Scientist: The target is the endolytic transglycosylase MltG from Tepidibacter: MNINTTIEDTKTPSEDNSKIAMQDVVYFQVKSGQSGAQVASNLEDLGLIESSQDFLAKLKELNLENSIKANTYKLKTELSIDEIISILTK

The starting nanobody, numbered sequentially, is: QVQLQESGGGLVQAGGSLRLSCAASGTDLSSYTMGWYRQAPGKQREWVAGISPSGTEVYADFVKGRFTISRDNAKNTVFLQMNSLKPEDTAVYYCNRGGFRRPISDGPWGKGTQVTVSS

The predicted pose of the binder on its target:
Amino acid sequence: MNINTTIEDTKTPSEDNSKIAMQDVVYFQVKSGQSGAQVASNLEDLGLIESSQDFLAKLKELNLENSIKANTYKLKTELSIDEIISILTK
Amino acid sequence: QVQLQESGGGLVQAGGSLRLSCAASGTDLSSYTMGWYRQAPGKQREWVAGISPSGTEVYADFVKGRFTISRDNAKNTVFLQMNSLKPEDTAVYYCNRGGFRRPISDGPWGKGTQVTVSS
């Protein structure tokens, strides 16, 4: 059965039909009682940072592990770890 | 085989509320970040909200406190409570695995649930 010869693959259509619109900004919630390690893990799980270990290590380097307060934070989606720490510890 | 089934949509007046549900089979959602997405006719599908395995929430800017994502891991289900609905919220709503930064564009999507908000 050779039905598959009916249409040539001239060109794959643009990916625009299946793409997810990208977000510039998100609102990230830190809940009361979360540790710096939990915040780091949540940021990684949500895709806001690549490495919770690097984030937590930077918090420790800056002595800011206990300086993140419960709040809802506005975060740009391309921020560095340093920029996110600055926002979360203001 | 992973299957996602969205429900809870409908026709509602502006200012109204709806609660969407996303039930999964063939996978345990408890270890995944889950997201809600929406797609209006002629537009790209867009991310709405996400929830980490531990229940930490993240929202798109346009949500502005009107929606709340939640999960019930015992029921293998994710929810979206939608309040203060506006006509621009009209879309088909989908749930899926993954965060907003790494959306699943070719993953298994359900049929979605239609939300229609009239003025």

Colleague: All structures and binding effects here are computed, not measured.

Scientist: Does the binder swap T56L reduce affinity for the target?

Colleague: Yes, predicted affinity falls sharply. T56 in CDR2 hydrogen-bonds to target Q34 and N42. Leucine lacks the necessary hydroxyl, a plausible cause, though the mutant cannot be reliably placed.

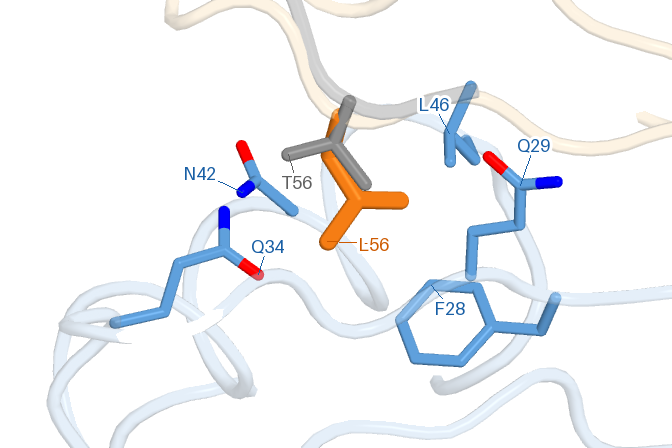
T56L near target Q34 and N42, with the old side chain gray, the new one orange and target residues blue. The close-ups each come from a single predicted structure, whose polar contacts are dashed; the description keeps to bonds found in a majority of the models.

Scientist: Would T33N hurt the binder's grip?

Colleague: Yes, it is predicted to weaken. T33 in CDR1 hydrogen-bonds to the backbone of target D45 and rests against L46. Asparagine may fit less well, but its binding geometry is uncertain.

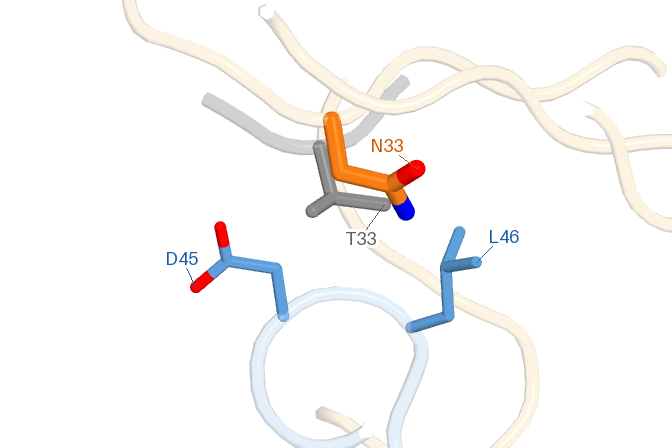
T33N beside target D45 and L46.

Scientist: What does Y59W/G99A do to complex formation?

Colleague: It is predicted to be strongly favoured. In CDR2, W59 keeps tyrosine's backbone hydrogen bond with target Y27 and lays its larger ring against Y27 and Q29. In CDR3, A99 meets target L46, which glycine only grazed. Either could help by burying more surface. This becomes the best design so far, the base for further swaps.

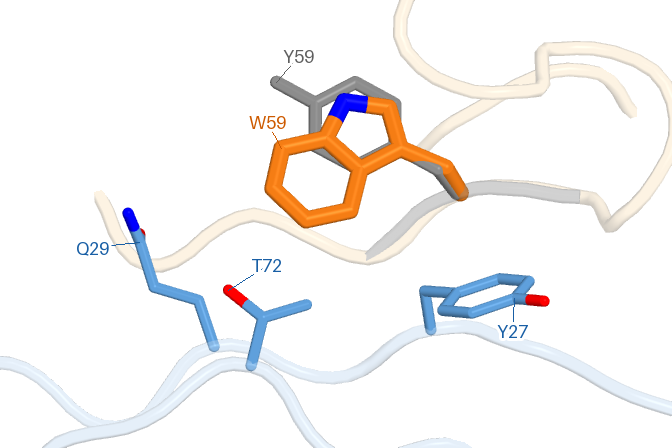
Y59W with target Y27, Q29 and T72.

Scientist: I'm worried S52G/R101V might wreck binding. Should I be?

Colleague: Binding is predicted to worsen. Removing serine from CDR2 costs its hydrogen bond to target N42, while V101 in CDR3 loses arginine's bond to the target's T77 backbone. Binder G55 and T56 also lose hydrogen bonds. Neither swap can be blamed individually.

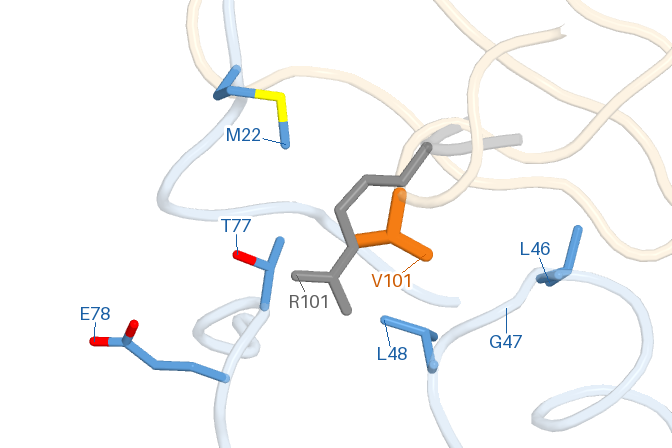
R101V near target M22, G47 and T77.

Scientist: Does R101T reduce affinity?

Colleague: No, predicted affinity increases. Threonine gives up arginine's contacts with target M22 and T77, but sits against G47 and hydrogen-bonds to its backbone. A short polar side chain seems to suit this spot. R101T joins the best design so far.

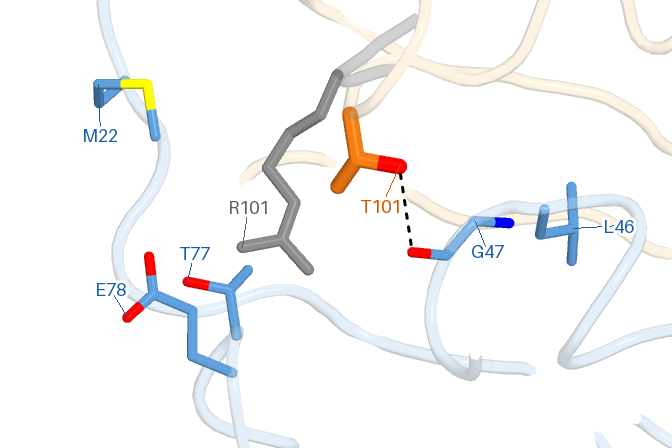
R101T among target M22, G47 and T77.

Scientist: Would R102K hurt the grip?

Colleague: No, predicted binding holds about steady. Lysine forms a salt bridge with target E50, which this CDR3 arginine only brushes. Both are positive, perhaps making them interchangeable. R102 stays.

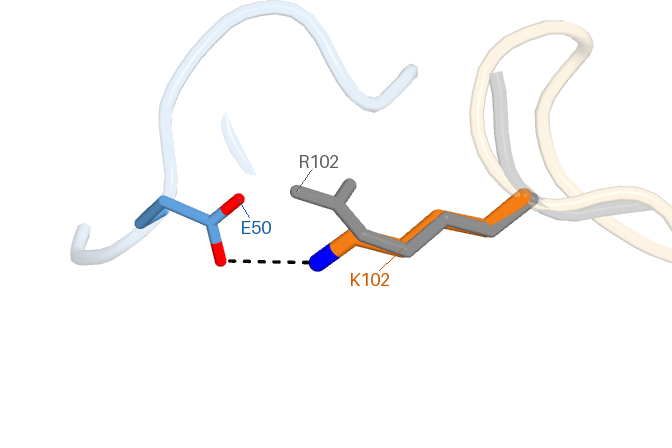
R102K near target E50, with the old binder overlaid on the new pose.

Scientist: What is the outlook for the complex with I51G/T56F?

Colleague: It is predicted to be strongly disfavoured. G51 in CDR2 loses isoleucine's faint contact with target L46. F56 spreads over more of the target, including V30 and V39, but forfeits the hydrogen bonds to Q34 and N42. That echoes T56L, though I51G may contribute.

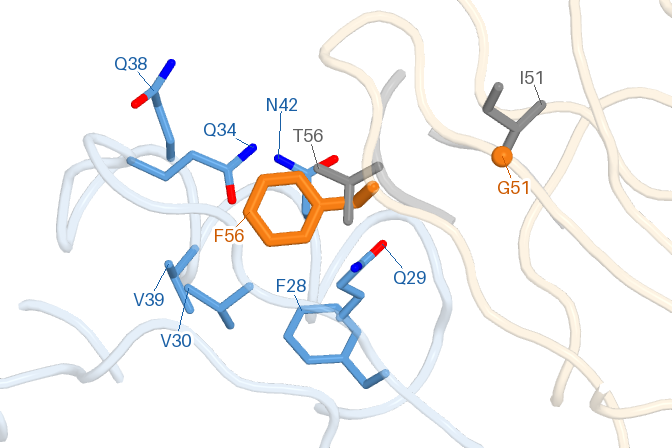
I51G/T56F with target F28, V30, Q34, V39 and N42.

Scientist: Should I worry about W59Y/F100L?

Colleague: Yes, predicted binding is much worse. Restoring tyrosine removes the ring contacts with target Y27 and Q29. In CDR3, L100 gains a backbone hydrogen bond with target L46 but loses phenylalanine's reach to Q23 and T77. Either smaller side chain could be responsible.

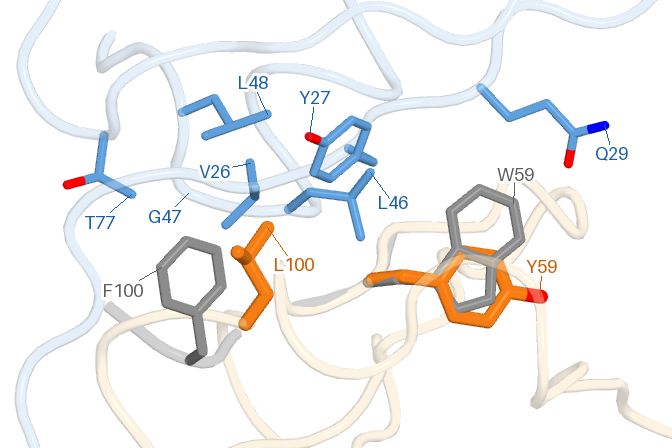
W59Y/F100L with target Y27, Q29, L46 and T77.

Scientist: Does T33R lower affinity?

Colleague: Yes, steeply, in the prediction. Arginine keeps the bond to the target's D45 backbone, yet binder S52, G55 and T56 lose theirs to target N42, K31 and Q34, respectively. Its length may push CDR2 out of position.

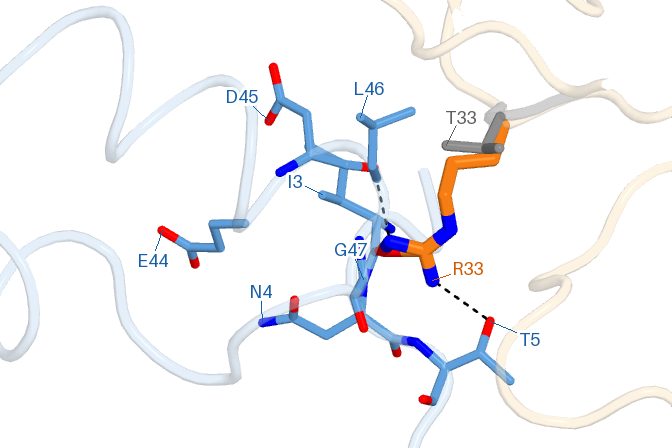
T33R near target D45 and L46, with the old binder overlaid on the new pose.

Scientist: Would F100H loosen the binder's hold?

Colleague: Yes, binding is expected to weaken. Histidine hydrogen-bonds to the target's L46 backbone but gives up phenylalanine's contacts with Q23, V26, L48 and T77. This partly greasy patch apparently prefers a hydrophobic ring.

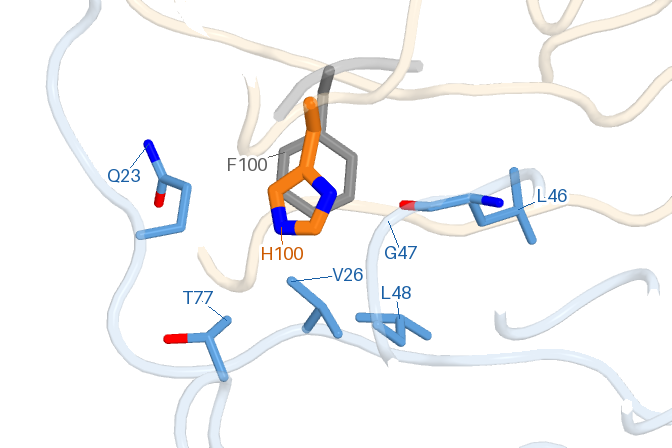
F100H among target V26, L46, L48 and T77.

Scientist: How does T33H affect complex formation?

Colleague: It is predicted to be heavily disfavoured. Histidine touches target D45 without threonine's hydrogen bond, and binder S52 loses its hold on target N42 and L46. Again, extra bulk seems to disturb CDR2.

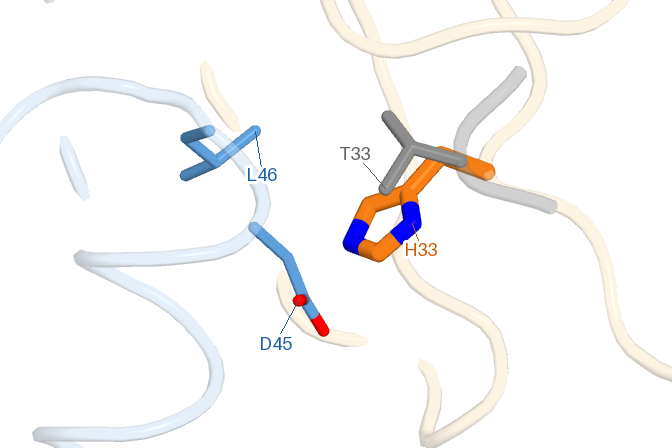
T33H beside target D45 and L46.

Scientist: Might G55Y/W59P wreck binding?

Colleague: Yes, predicted binding deteriorates greatly. With no dependable model of this complex, the reasons are guesses. Proline lacks both tryptophan's ring and a backbone NH for pairing with target Y27. Tyrosine might distort the CDR2 turn where G55 bonds to target K31.

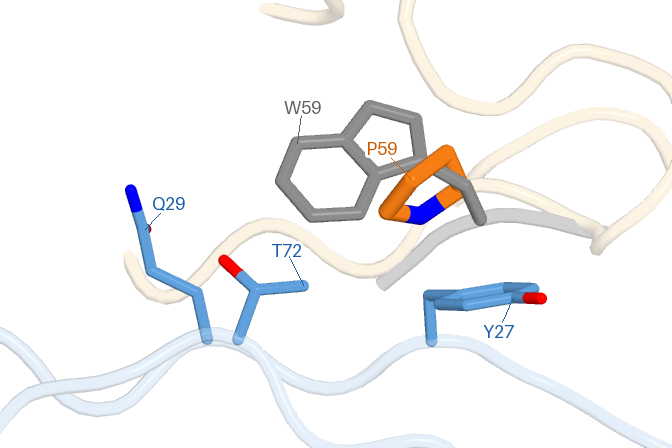
W59P near target Y27, Q29 and T72, with the mutant overlaid on the earlier pose.

Scientist: Does T101W cost affinity?

Colleague: Yes, predicted affinity decreases. Tryptophan still touches target G47 but loses the hydrogen bond to its backbone, and binder A99 parts from target L46. The ring apparently cannot replace what the hydroxyl provides.

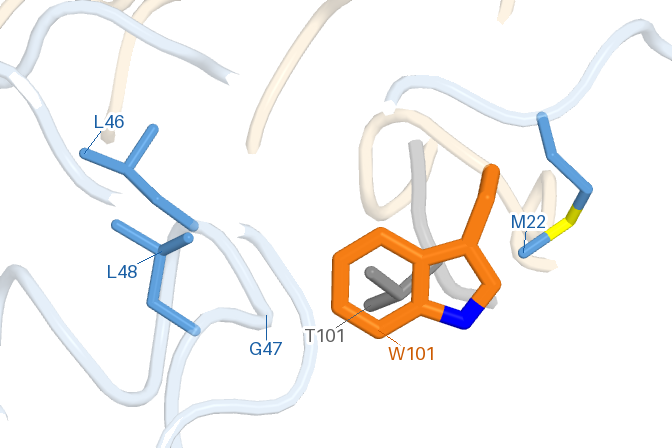
T101W near target L46 and G47.

Scientist: Would V58T hurt the grip?

Colleague: Yes, the modelled grip weakens. V58 in CDR2 nestles against target V26 and L46. Threonine gains a hydrogen bond to the target's Y27 backbone but loses V26, probably a poor trade in hydrophobic surroundings.

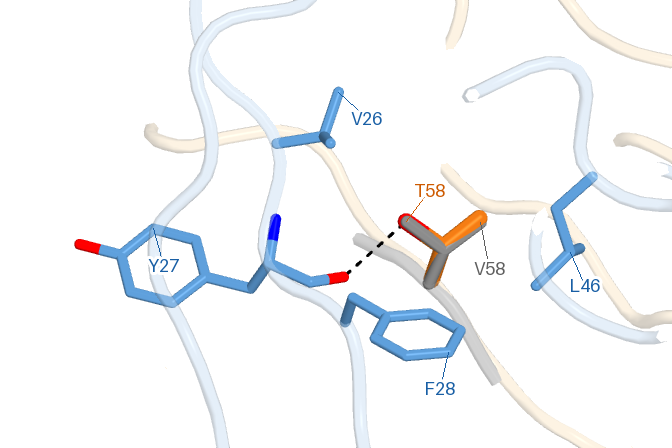
V58T with target V26, Y27 and L46.

Scientist: What happens to complex formation with V58W?

Colleague: It is predicted to suffer badly. Tryptophan leaves target V26 for F28, Q29 and N42, while binder S52 loses its contacts with target N42 and L46. The rigid ring may be too large.

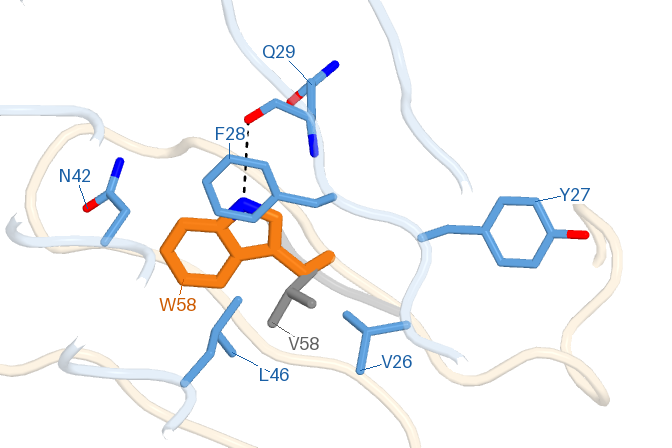
V58W among target V26, F28, Q29 and N42.

Scientist: Is R102F anything to worry about?

Colleague: Yes, binding is predicted to worsen. Phenylalanine finds no stable partner on the target. Arginine's contact with target E50 is marginal, so contacts explain little, but losing the positive charge may matter.

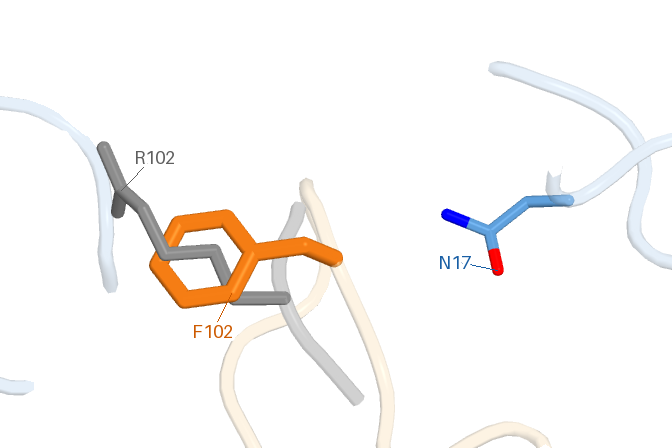
R102F near target N17, with the old binder overlaid on the new pose.

Scientist: Does T33N/V58I reduce affinity?

Colleague: Yes, computed affinity drops a long way. N33 keeps the bond to the target's D45 backbone and I58 adds target L48, but binder S52, P53 and S54 all lose contacts. T33N is already unfavourable alone, so isoleucine's own effect is unclear.

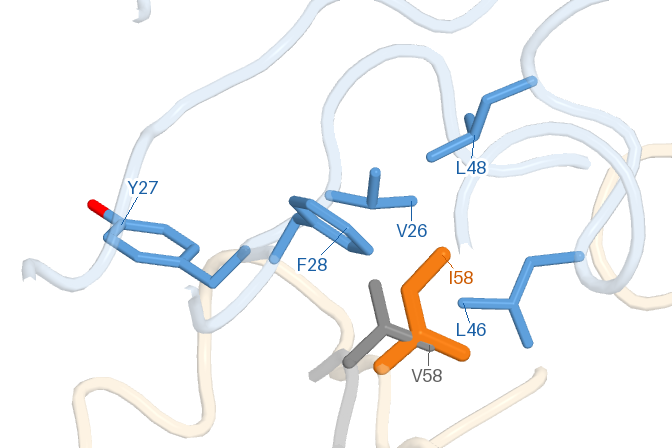
V58I with target V26, L46 and L48.

Scientist: Would V58M weaken the binder's grip?

Colleague: No, it is predicted to improve it. Methionine keeps valine's contacts with target V26 and L46 and extends to F28 and L48. Its flexible, nonpolar chain probably fills space that tryptophan cannot fit. The swap is kept.

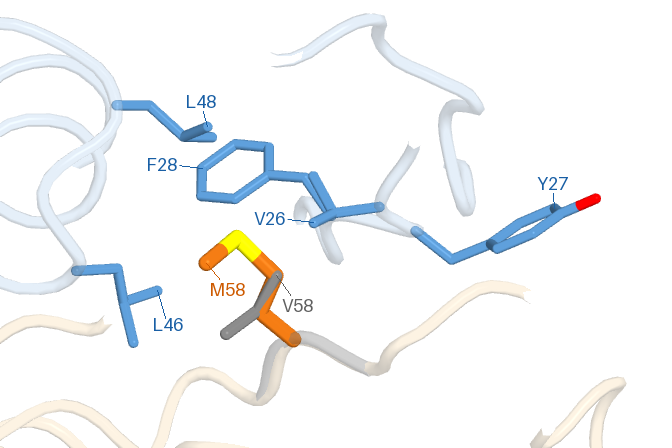
V58M among target V26, F28, L46 and L48.

Scientist: Which design comes out best overall?

Colleague: V58M/Y59W/G99A/R101T, with a confidently modelled interface and far better predicted binding than the start: QVQLQESGGGLVQAGGSLRLSCAASGTDLSSYTMGWYRQAPGKQREWVAGISPSGTEMWADFVKGRFTISRDNAKNTVFLQMNSLKPEDTAVYYCNRGAFTRPISDGPWGKGTQVTVSS

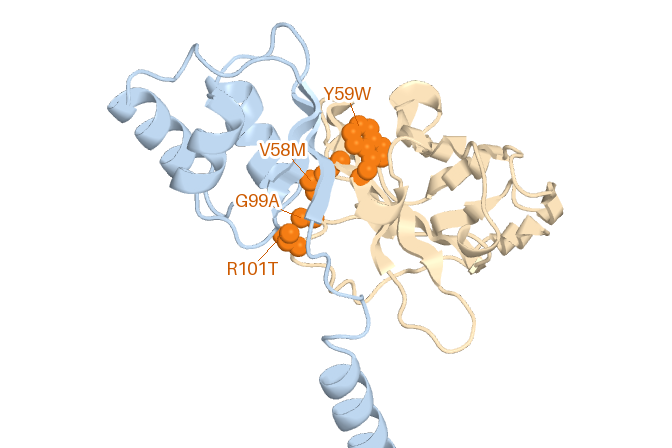
The final complex, with the target pale blue, the binder pale orange and the changed side chains as orange spheres.

Scientist: So what does this target want from a binder?

Colleague: The predictions favor a CDR2 whose backbone pairs with target Y27 and Q29, with tryptophan at binder position 59 covering that strand. They favor a flexible hydrophobic residue at 58 against target V26, F28, L46 and L48, and phenylalanine at 100 nearby. Small polar residues suit the rest: binder S52, S54 and T56 around target N42, and T33 at target D45.

Threonine is preferred at 101, although its bond to target G47 is not evident in the final model. A positive charge suits 102, where arginine ends up in a salt bridge with target E50. Binder framework residues Y37, R45, W47 and W109 also meet the target around I20 to V26, but their importance is untested.

The predictions argue against enlarging 33, putting hydrophobic residues at 56, making 58 or 100 polar, and placing tryptophan at 58 or 101. Added contacts seem to be a poor bargain when they disrupt CDR2's hydrogen bonds.